Side-chain swaps in a minibinder against mannose-6-phosphate isomerase

The target is a cupin-superfamily mannose-6-phosphate isomerase from Zetaproteobacteria, possibly one domain of the full protein.

Target sequence: MKIIETERVEPEGLSHDPNIMKRILFHEGELPGSVRFSHALFKPGQRASAHLHEDLHEIFYILVGSGTIVINGERHGIKGGSCIRIDPGEEHELINSGQEDLAVIYFGLEG

The site is a largely hydrophobic face of β-strands, including target F26, F37, I59, Y61, C83 and F107, bordered by H57, R85 and loops. The 67-residue binder meets it mainly through its second and third helices.

Starting binder: GLSPTDRAFRRPVRSDRGLLLAMAEAFEAAAEIFRSGKDGKSPEAQRLIRRLARNAEYFREQARRLS

Here is the predicted structure of the unmutated complex.
């Protein structure tokens, strides 16, 4: 059992996009079946470079804001309340194409 | 305006309760996406759905304890 105060978690940059600040709320092994449960904040115009995972699903849940997610080259609009499932091997890129901050929760699912 | 849950996650979170509710919403939404997917009846998907639903329920319970 673990409770996290997000403002007390030190923000860090994404591995491939260090200007996008994230906070890892639960590390691997701390939530059953979940990997690196994180909160990230995208400023207008920021984008996470396209990437993929070969062996896990990834979930994005949009808290506030709007933007675009590109999955295998196809663009999809997203907004607060959107939940996106990325299957293993699907290349994806998250873009804050709006004018407000885009806040997201995301995590991997172990198999 | 923004809902209490939205406000809690837009900037530095001011309430642990707001975070717990948003996490529960994320897990419930994820469970629903697997449940409604074409593979939703598979044994693997059903196991993931149960884990996601338990996590959602867990975080809703924790939020109640802070109220």
């Amino acid at each position: 059992m673990k409770i996290i105060e997000t403002e007390r978690v030190e923000p860090e940059g994404l591995s491939h996009d260090p200007n996008i600040m994230k906070r890892i709320l639960f590390h691997e092994g701390e939530l059953p079946g979940s990997v690196r449960f994180s909160h990230a904040l995208f400023k207008p115009g920021q984008r996470a470079s396209a990437h993929l995972h070969e062996d896990l699903h990834e979930i994005f849940y949009i808290l506030v804001g709007s933007g675009t997610i590109v999955i295998n080259g196809e663009r999809h609009g997203i907004k607060g309340g959107s939940c996106i499932r990325i299957d293993p091997g699907e290349e994806h890129e998250l873009i804050n194409s709006g004018q407000e901050d885009l806040a997201v929760i995301y995590f991997g699912l172990e198999g | 305006g923004l809902s209490p849950t939205d406000r809690a996650f837009r900037r530095p979170v001011r309430s642990d309760r707001g975070l717990l509710l948003a996490m529960a919403e994320a897990f419930e939404a994820a469970a629903e996406i697997f449940r409604s997917g074409k593979d939703g009846k598979s044994p693997e998907a059903q196991r993931l759905i149960r884990r996601l639903a338990r996590n959602a329920e867990y975080f809703r319970e924790q939020a109640r304890r802070l109220s």

All structures and outcomes here are computed, and none has been tested experimentally. Each variant makes one or two swaps in the incumbent, the best binder so far, and is compared with it.

1. F27Y and L48I. Binder F27 in helix 2 packs on target L31, F37 and F107, while binder L48 in helix 3 grazes target E110. The variant's predicted binding far outperforms the starting design's, and it becomes the incumbent. In a shifted pose, Y27 keeps target F37 and F107 and hydrogen-bonds to target S34, while I48 only brushes the target. Adding a polar anchor to aromatic packing plausibly explains the gain, though neither swap is tested alone.

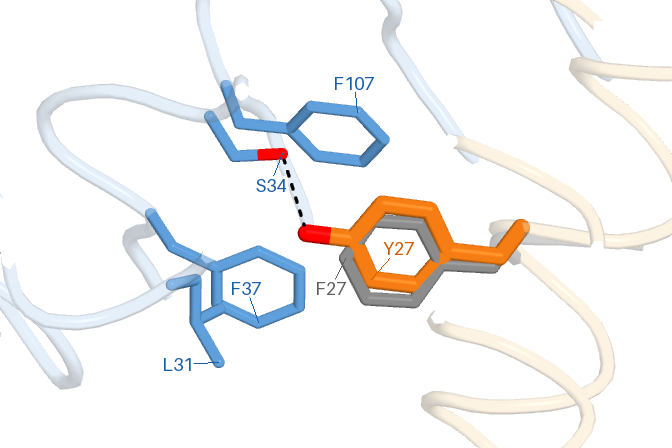
F27Y with target L31, S34, F37 and F107; in close-ups the old side chain is gray, the new one orange and target residues blue. In every panel, a dashed line is a polar contact in that particular model; the discussion ignores those that don't recur across predictions.

2. M23K. Binder M23 in helix 2 rests on target F26 and F37. Benchmarked against the incumbent, the variant ranks far lower for predicted binding and is dropped. The model cannot place it reliably, probably because burying a charge against these aromatic rings is costly.

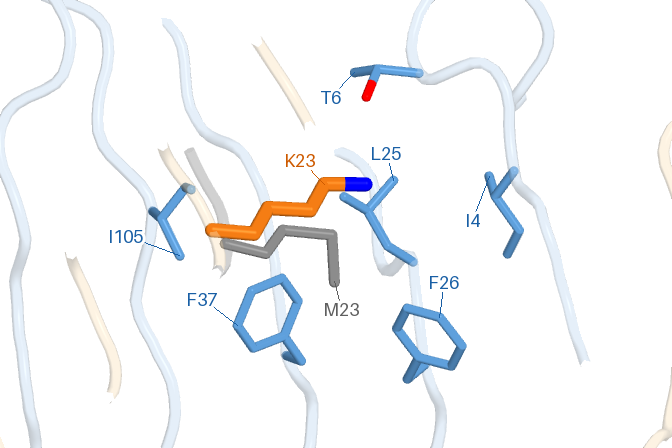
M23K with nearby target residues including L25, F26 and F37.

3. L52S. Binder L52 in helix 3 makes only glancing contact with target F107 and L109. The swap raises predicted affinity and is carried forward. S52 just reaches target L109, but binder Y27 gains target L31, and binder E44 and I48 gain target G111. Removing little-used bulk may let the neighbors settle closer.

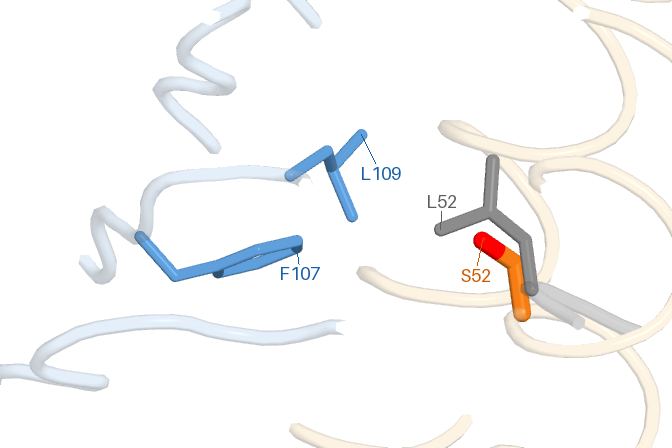
L52S with target F107 and L109.

4. A22V and F59L. Binder A22 in helix 2 skims target Y61, L63 and I105, and binder F59 in helix 3 packs on target F26 and L31. Introducing the pair leaves predicted affinity about unchanged, so the incumbent stays. The pose moves, with V22 packing on target L63 and I105 and L59 merely grazing target F26. A gain and a loss of packing may cancel.

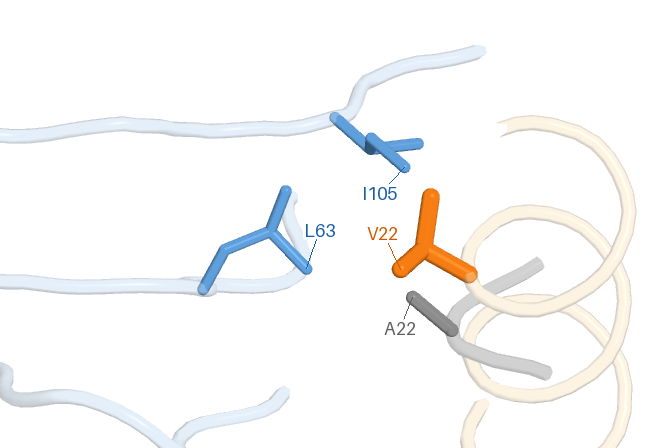
A22V with target L63 and I105.

5. A30S and F59Q. Binder A30 in helix 2 sits on target I59, and binder F59 on target F26 and L31. Carrying both swaps, the binder is impaired in predicted binding, and they are discarded. S30 touches target I59 and F107, while Q59 retains only a faint contact with target L31. Both put polar groups on hydrophobic surface, so either could be responsible.

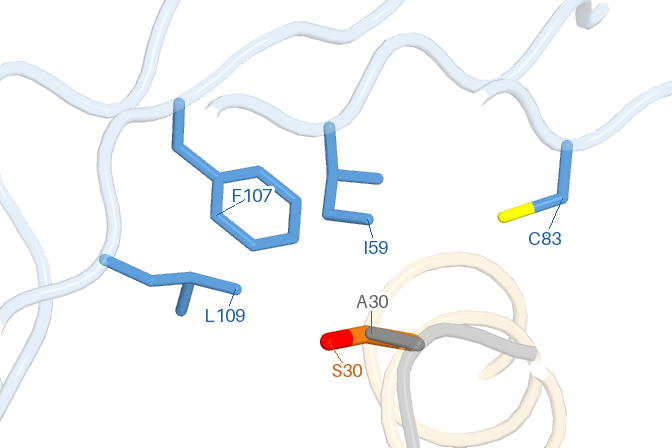
A30S with target I59, C83, F107 and L109.

6. A8K and A29I. Binder A8 in helix 1 has no lasting target contact, while binder A29 in helix 2 lies on target Y61 and C83. Applied to the incumbent, the pair is predicted to strongly disfavor binding and is rejected. K8 also stays off the target. I29 keeps the same partners, but binder I33 loses target C83. The branched side chain may wedge the helix away, although K8 could act indirectly.

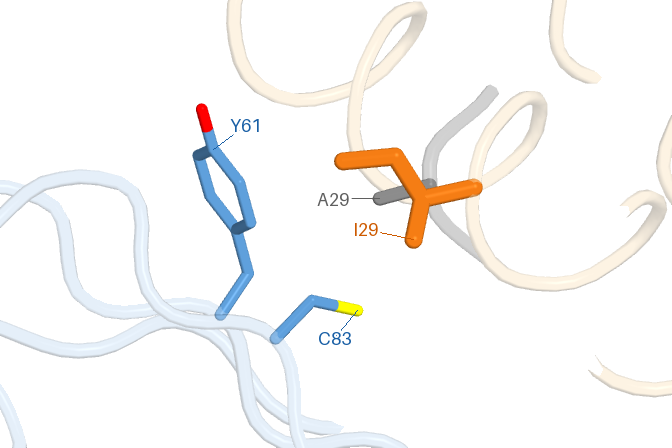
A29I with target Y61 and C83.

7. R14P. Binder R14 lies in a loop and makes no persistent target contact. The variant's predicted binding parallels that of the incumbent, which is retained. P14 packs on target I4, but binder L19 loses target T6 and binder M23 loses target L25, apparently an even trade.

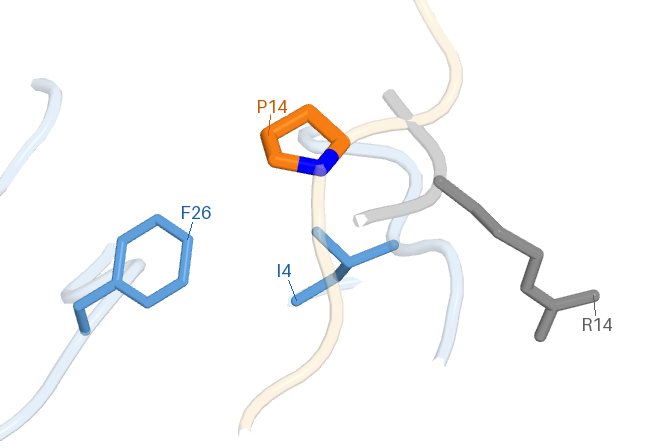
R14P with target I4 and F26, the old binder overlaid on the new pose.

8. L19I and R47E. Binder L19 in helix 2 packs on target T6, and binder R47 in helix 3 hydrogen-bonds to the backbone of target G111. The variant ranks below the incumbent for predicted binding and is set aside. I19 keeps its contact, whereas E47 has none, and binder I48 loses target G111. Charge reversal is the likelier cause, since glutamate cannot donate the hydrogen bond and may be repelled by the target's acidic end.

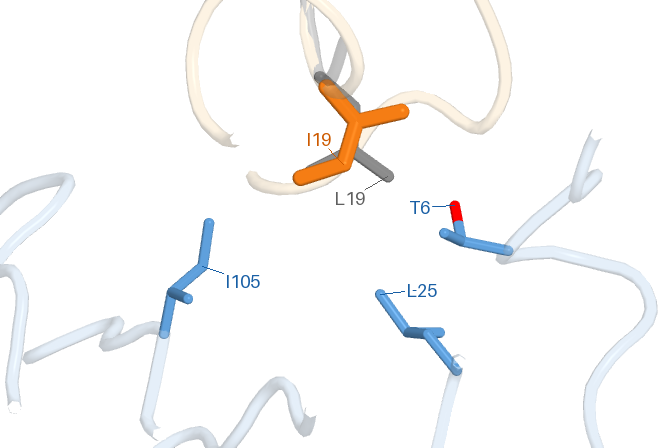
L19I with target T6, L25 and I105.

9. A26S and D39Y. Binder A26 in helix 2 packs on target Y61, and binder D39 in a loop forms a salt bridge with target R85. Together the swaps lower predicted affinity and are not kept. S26 still meets target Y61, and Y39 lies against target H57, R85 and D87. The added packing may not repay the lost salt bridge, or the serine hydroxyl may be poorly accommodated.

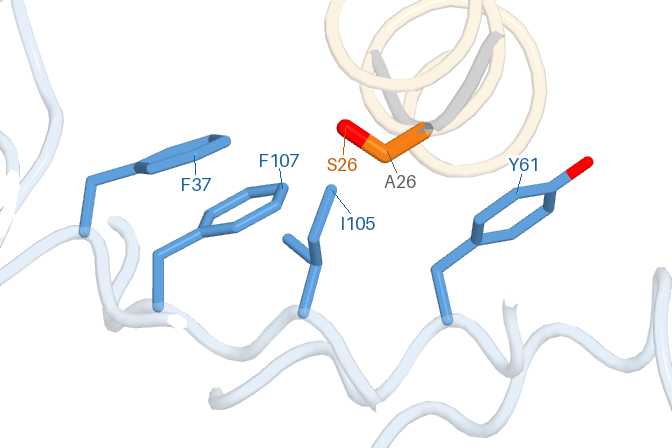
A26S with target F37, Y61, I105 and F107.

10. E44K. Binder E44 in helix 3 touches target G111. Introducing lysine leaves predicted affinity essentially where it was, and the incumbent stands. K44 keeps that contact and adds a hydrogen bond to target H57. Water probably competes for such a peripheral bond, making it worth little.

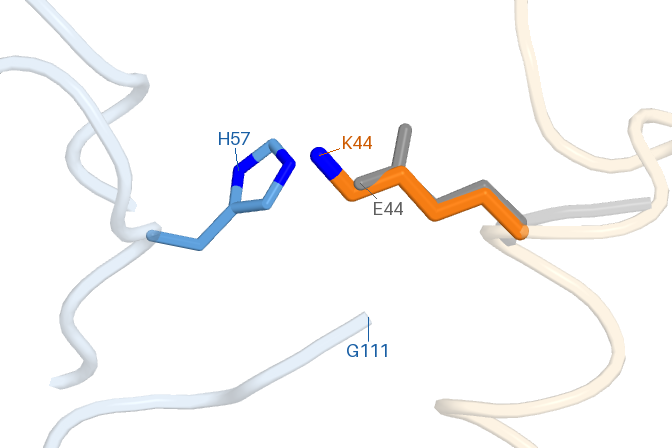
E44K with target H57 and G111.

11. F34M and F59M. Binder F34 in helix 2 packs on target H57, R85 and L109, and binder F59 on target F26 and L31. With both methionines, predicted binding is severely impaired, and the variant is dropped. M34 loses target L109 and M59 loses target F26. Flexible chains likely cover these surfaces less well than flat rings. The tolerated pair containing F59L points tentatively to position 34 as the larger cost.

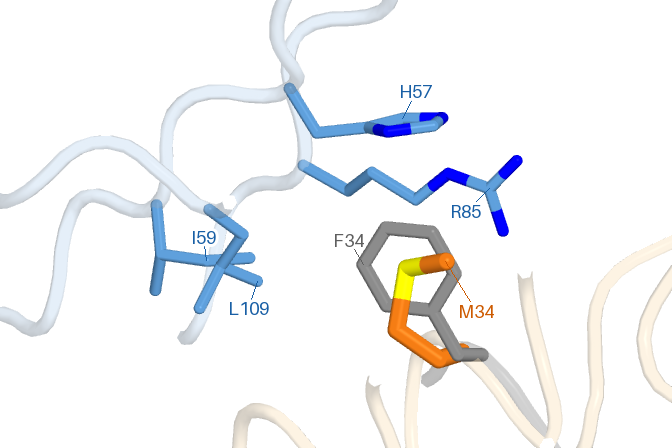
F34M with target H57, I59, R85 and L109.

12. A8I and M23L. Binder A8 is off the interface, while binder M23 now packs on target L25, F26 and F37. The pair disfavors binding in the prediction and is discarded. I8 makes no stable contact, the pose shifts, and L23 keeps the two target rings but loses target L25. Leucine's branching may fit poorly here, though its effect is not isolated.

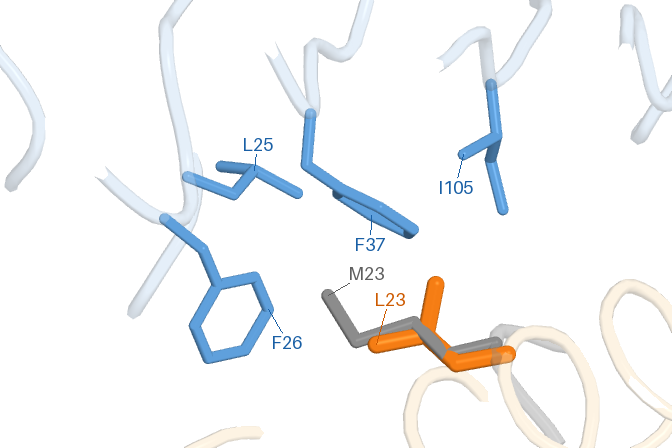
M23L with target L25, F26, F37 and I105.

13. A22P and A30F. Binder A22 lightly touches target Y61, L63 and I105, and binder A30 packs on target I59. The variant's predicted binding falls far short of the incumbent's, so it is rejected. No dependable pose emerges. Proline may disrupt helix 2, and phenylalanine may overfill an alanine-sized space.

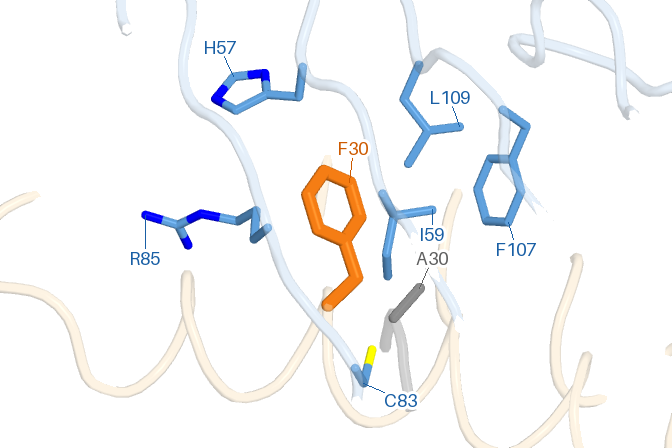
A30F with surrounding target residues including I59, C83, F107 and L109.

14. M23A and N55Q. Binder M23 packs on target L25, F26 and F37, and binder N55 in helix 3 hydrogen-bonds to the backbone of target P32. The variant ranks higher for predicted binding and becomes the incumbent. A23 touches only target F37, and Q55 packs on target L31. As the pose shifts, binder E25 gains a hydrogen bond to target Y61, and binder R51 and Q62 gain target G33 and M1, respectively. A small, uncharged residue at 23 may permit better seating than methionine, leucine or lysine, but the credit cannot be divided between the swaps.

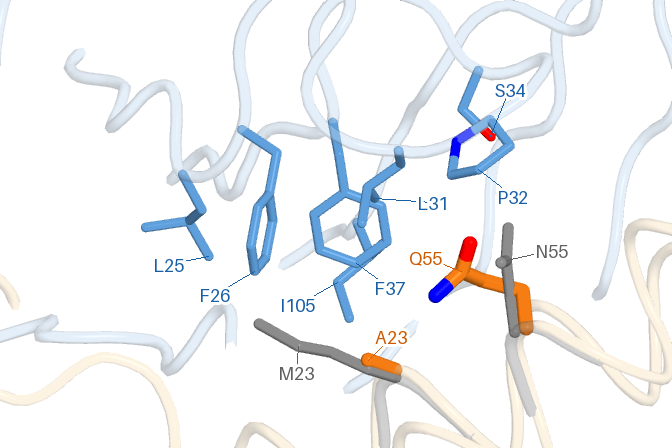
M23A and N55Q with target residues including F26, L31, P32 and F37.

15. I33V and R51N. Binder I33 in helix 2 packs on target C83 and R85. Binder R51 in helix 3 packs on target G33 and hydrogen-bonds to the backbone of target E110 and G111. The swaps reduce predicted affinity and are not adopted. V33 keeps its partners, but N51 loses steady contact, suggesting that asparagine is too short to replace arginine.

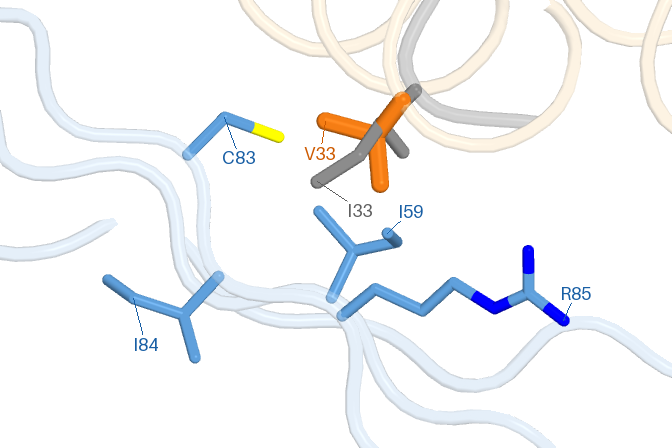
I33V with target I59, C83, I84 and R85.

16. P12V and Q55N. Binder P12 in a loop packs on target T6, and binder Q55 on target L31. Introducing the pair decreases predicted affinity, so the incumbent remains. V12 moves to target L63, V64 and A103, while N55 hydrogen-bonds to target S34 and the backbone of target P32. These contacts do not explain the decline, although losing proline may loosen the loop.

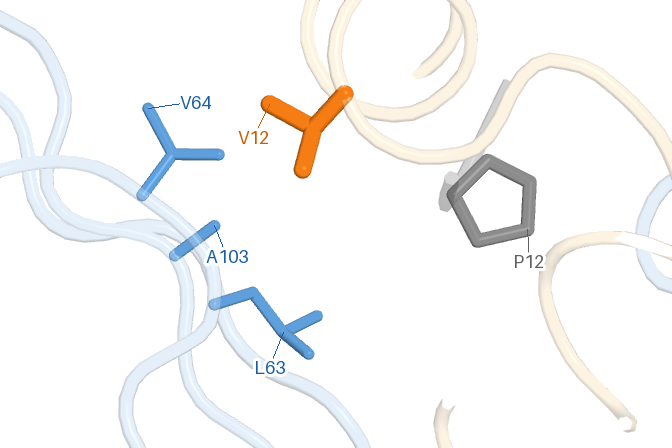
P12V with target L63, V64 and A103, the old binder overlaid on the new pose.

17. F34M and R47H. Binder F34 packs on target H57 and R85, while binder R47 now only grazes target G111. Carrying these swaps, the binder is greatly impaired in predicted binding, and both are discarded. M34 keeps the same partners and H47 has none, but the salt bridge from binder D39 to target R85 disappears. F34M recurs in a large loss with a different companion, which suggests that the ring matters.

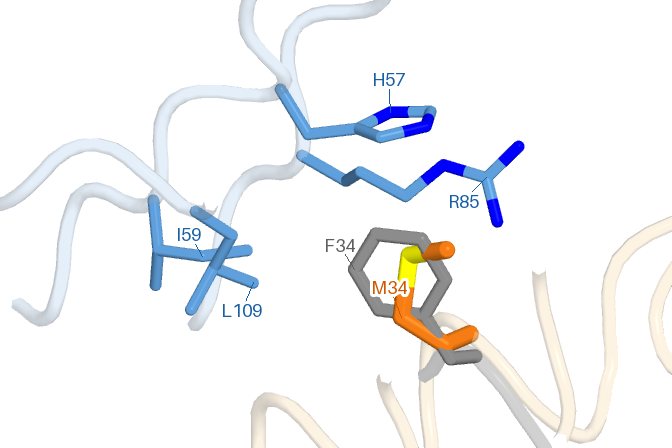
F34M with target H57, I59, R85 and L109.

18. I33V. Binder I33, which packs on target C83 and R85, is now swapped alone. The swap is predicted to be roughly binding-neutral and is not carried forward. V33 holds both contacts, so the smaller side chain seems sufficient. This implicates R51N in the loss seen in variant 15.

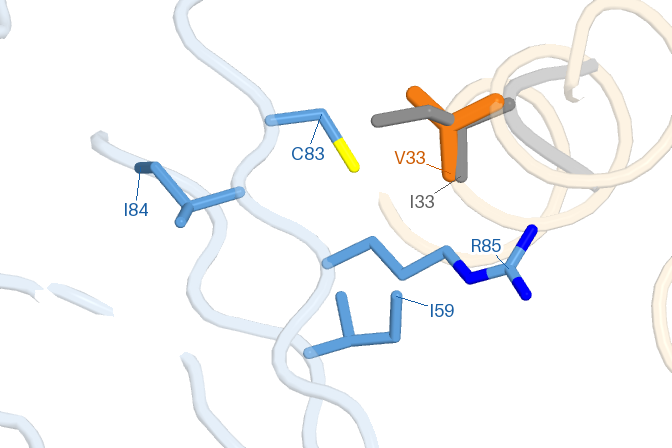
I33V with target I59, C83, I84 and R85.

19. E25R. Binder E25 in helix 2 packs on target Y61 and hydrogen-bonds to it. The variant's predicted binding about matches that of the incumbent, which stays. In a shifted pose, R25 keeps the packing without the hydrogen bond, so neither that bond nor the negative charge appears essential.

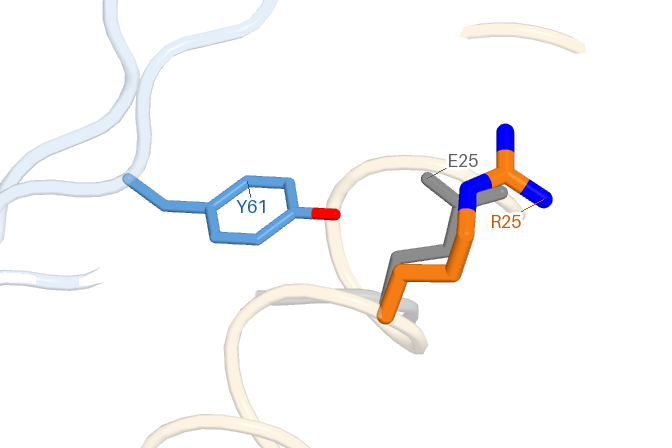
E25R with target Y61.

The best design is variant 14, which carries M23A, F27Y, L48I, L52S and N55Q. Its modelled interface is confident, and its predicted binding is far better than the starting design's.

Final binder: GLSPTDRAFRRPVRSDRGLLLAAAEAYEAAAEIFRSGKDGKSPEAQRIIRRSARQAEYFREQARRLS

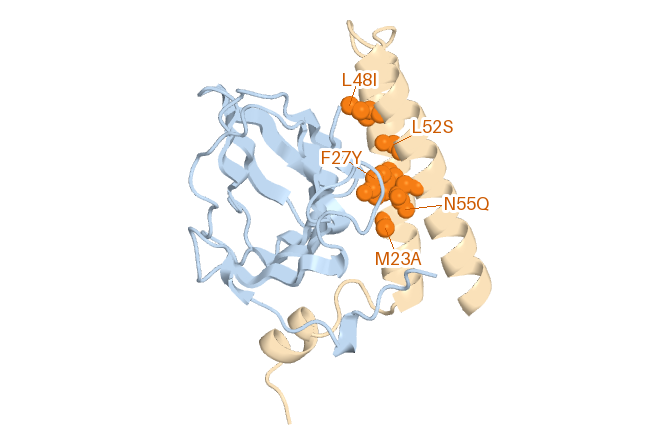
The final complex, with the target pale blue, the binder pale orange and side chains that differ from the start as orange spheres.

Against this target, the predictions favor a helix 2 that lies close to the strands, with alanines at binder positions 23, 26, 29 and 30 facing target F37, Y61, C83 and I59. Aromatic residues flank this patch: binder Y27 packs on target F37 and F107 and bonds to target S34, and binder F34 covers target H57 and R85. Isoleucine or valine serves at binder position 33.

Around that core, the predictions favor binder D39 paired with target R85, a long hydrogen-bond donor such as arginine at 51, and a small residue at 52. Binder Q55 and F59 cover target L31, with F59 also reaching target F26. Binder positions 14, 25 and 44 tolerate the swaps tried. The clearest things to avoid are lysine at binder position 23, methionine at 34 and shortening R51. Bulky or polar replacements for the alanines at 26, 29 and 30, proline within helix 2 and an acid at 47 also look unfavorable, though that evidence comes only from paired swaps.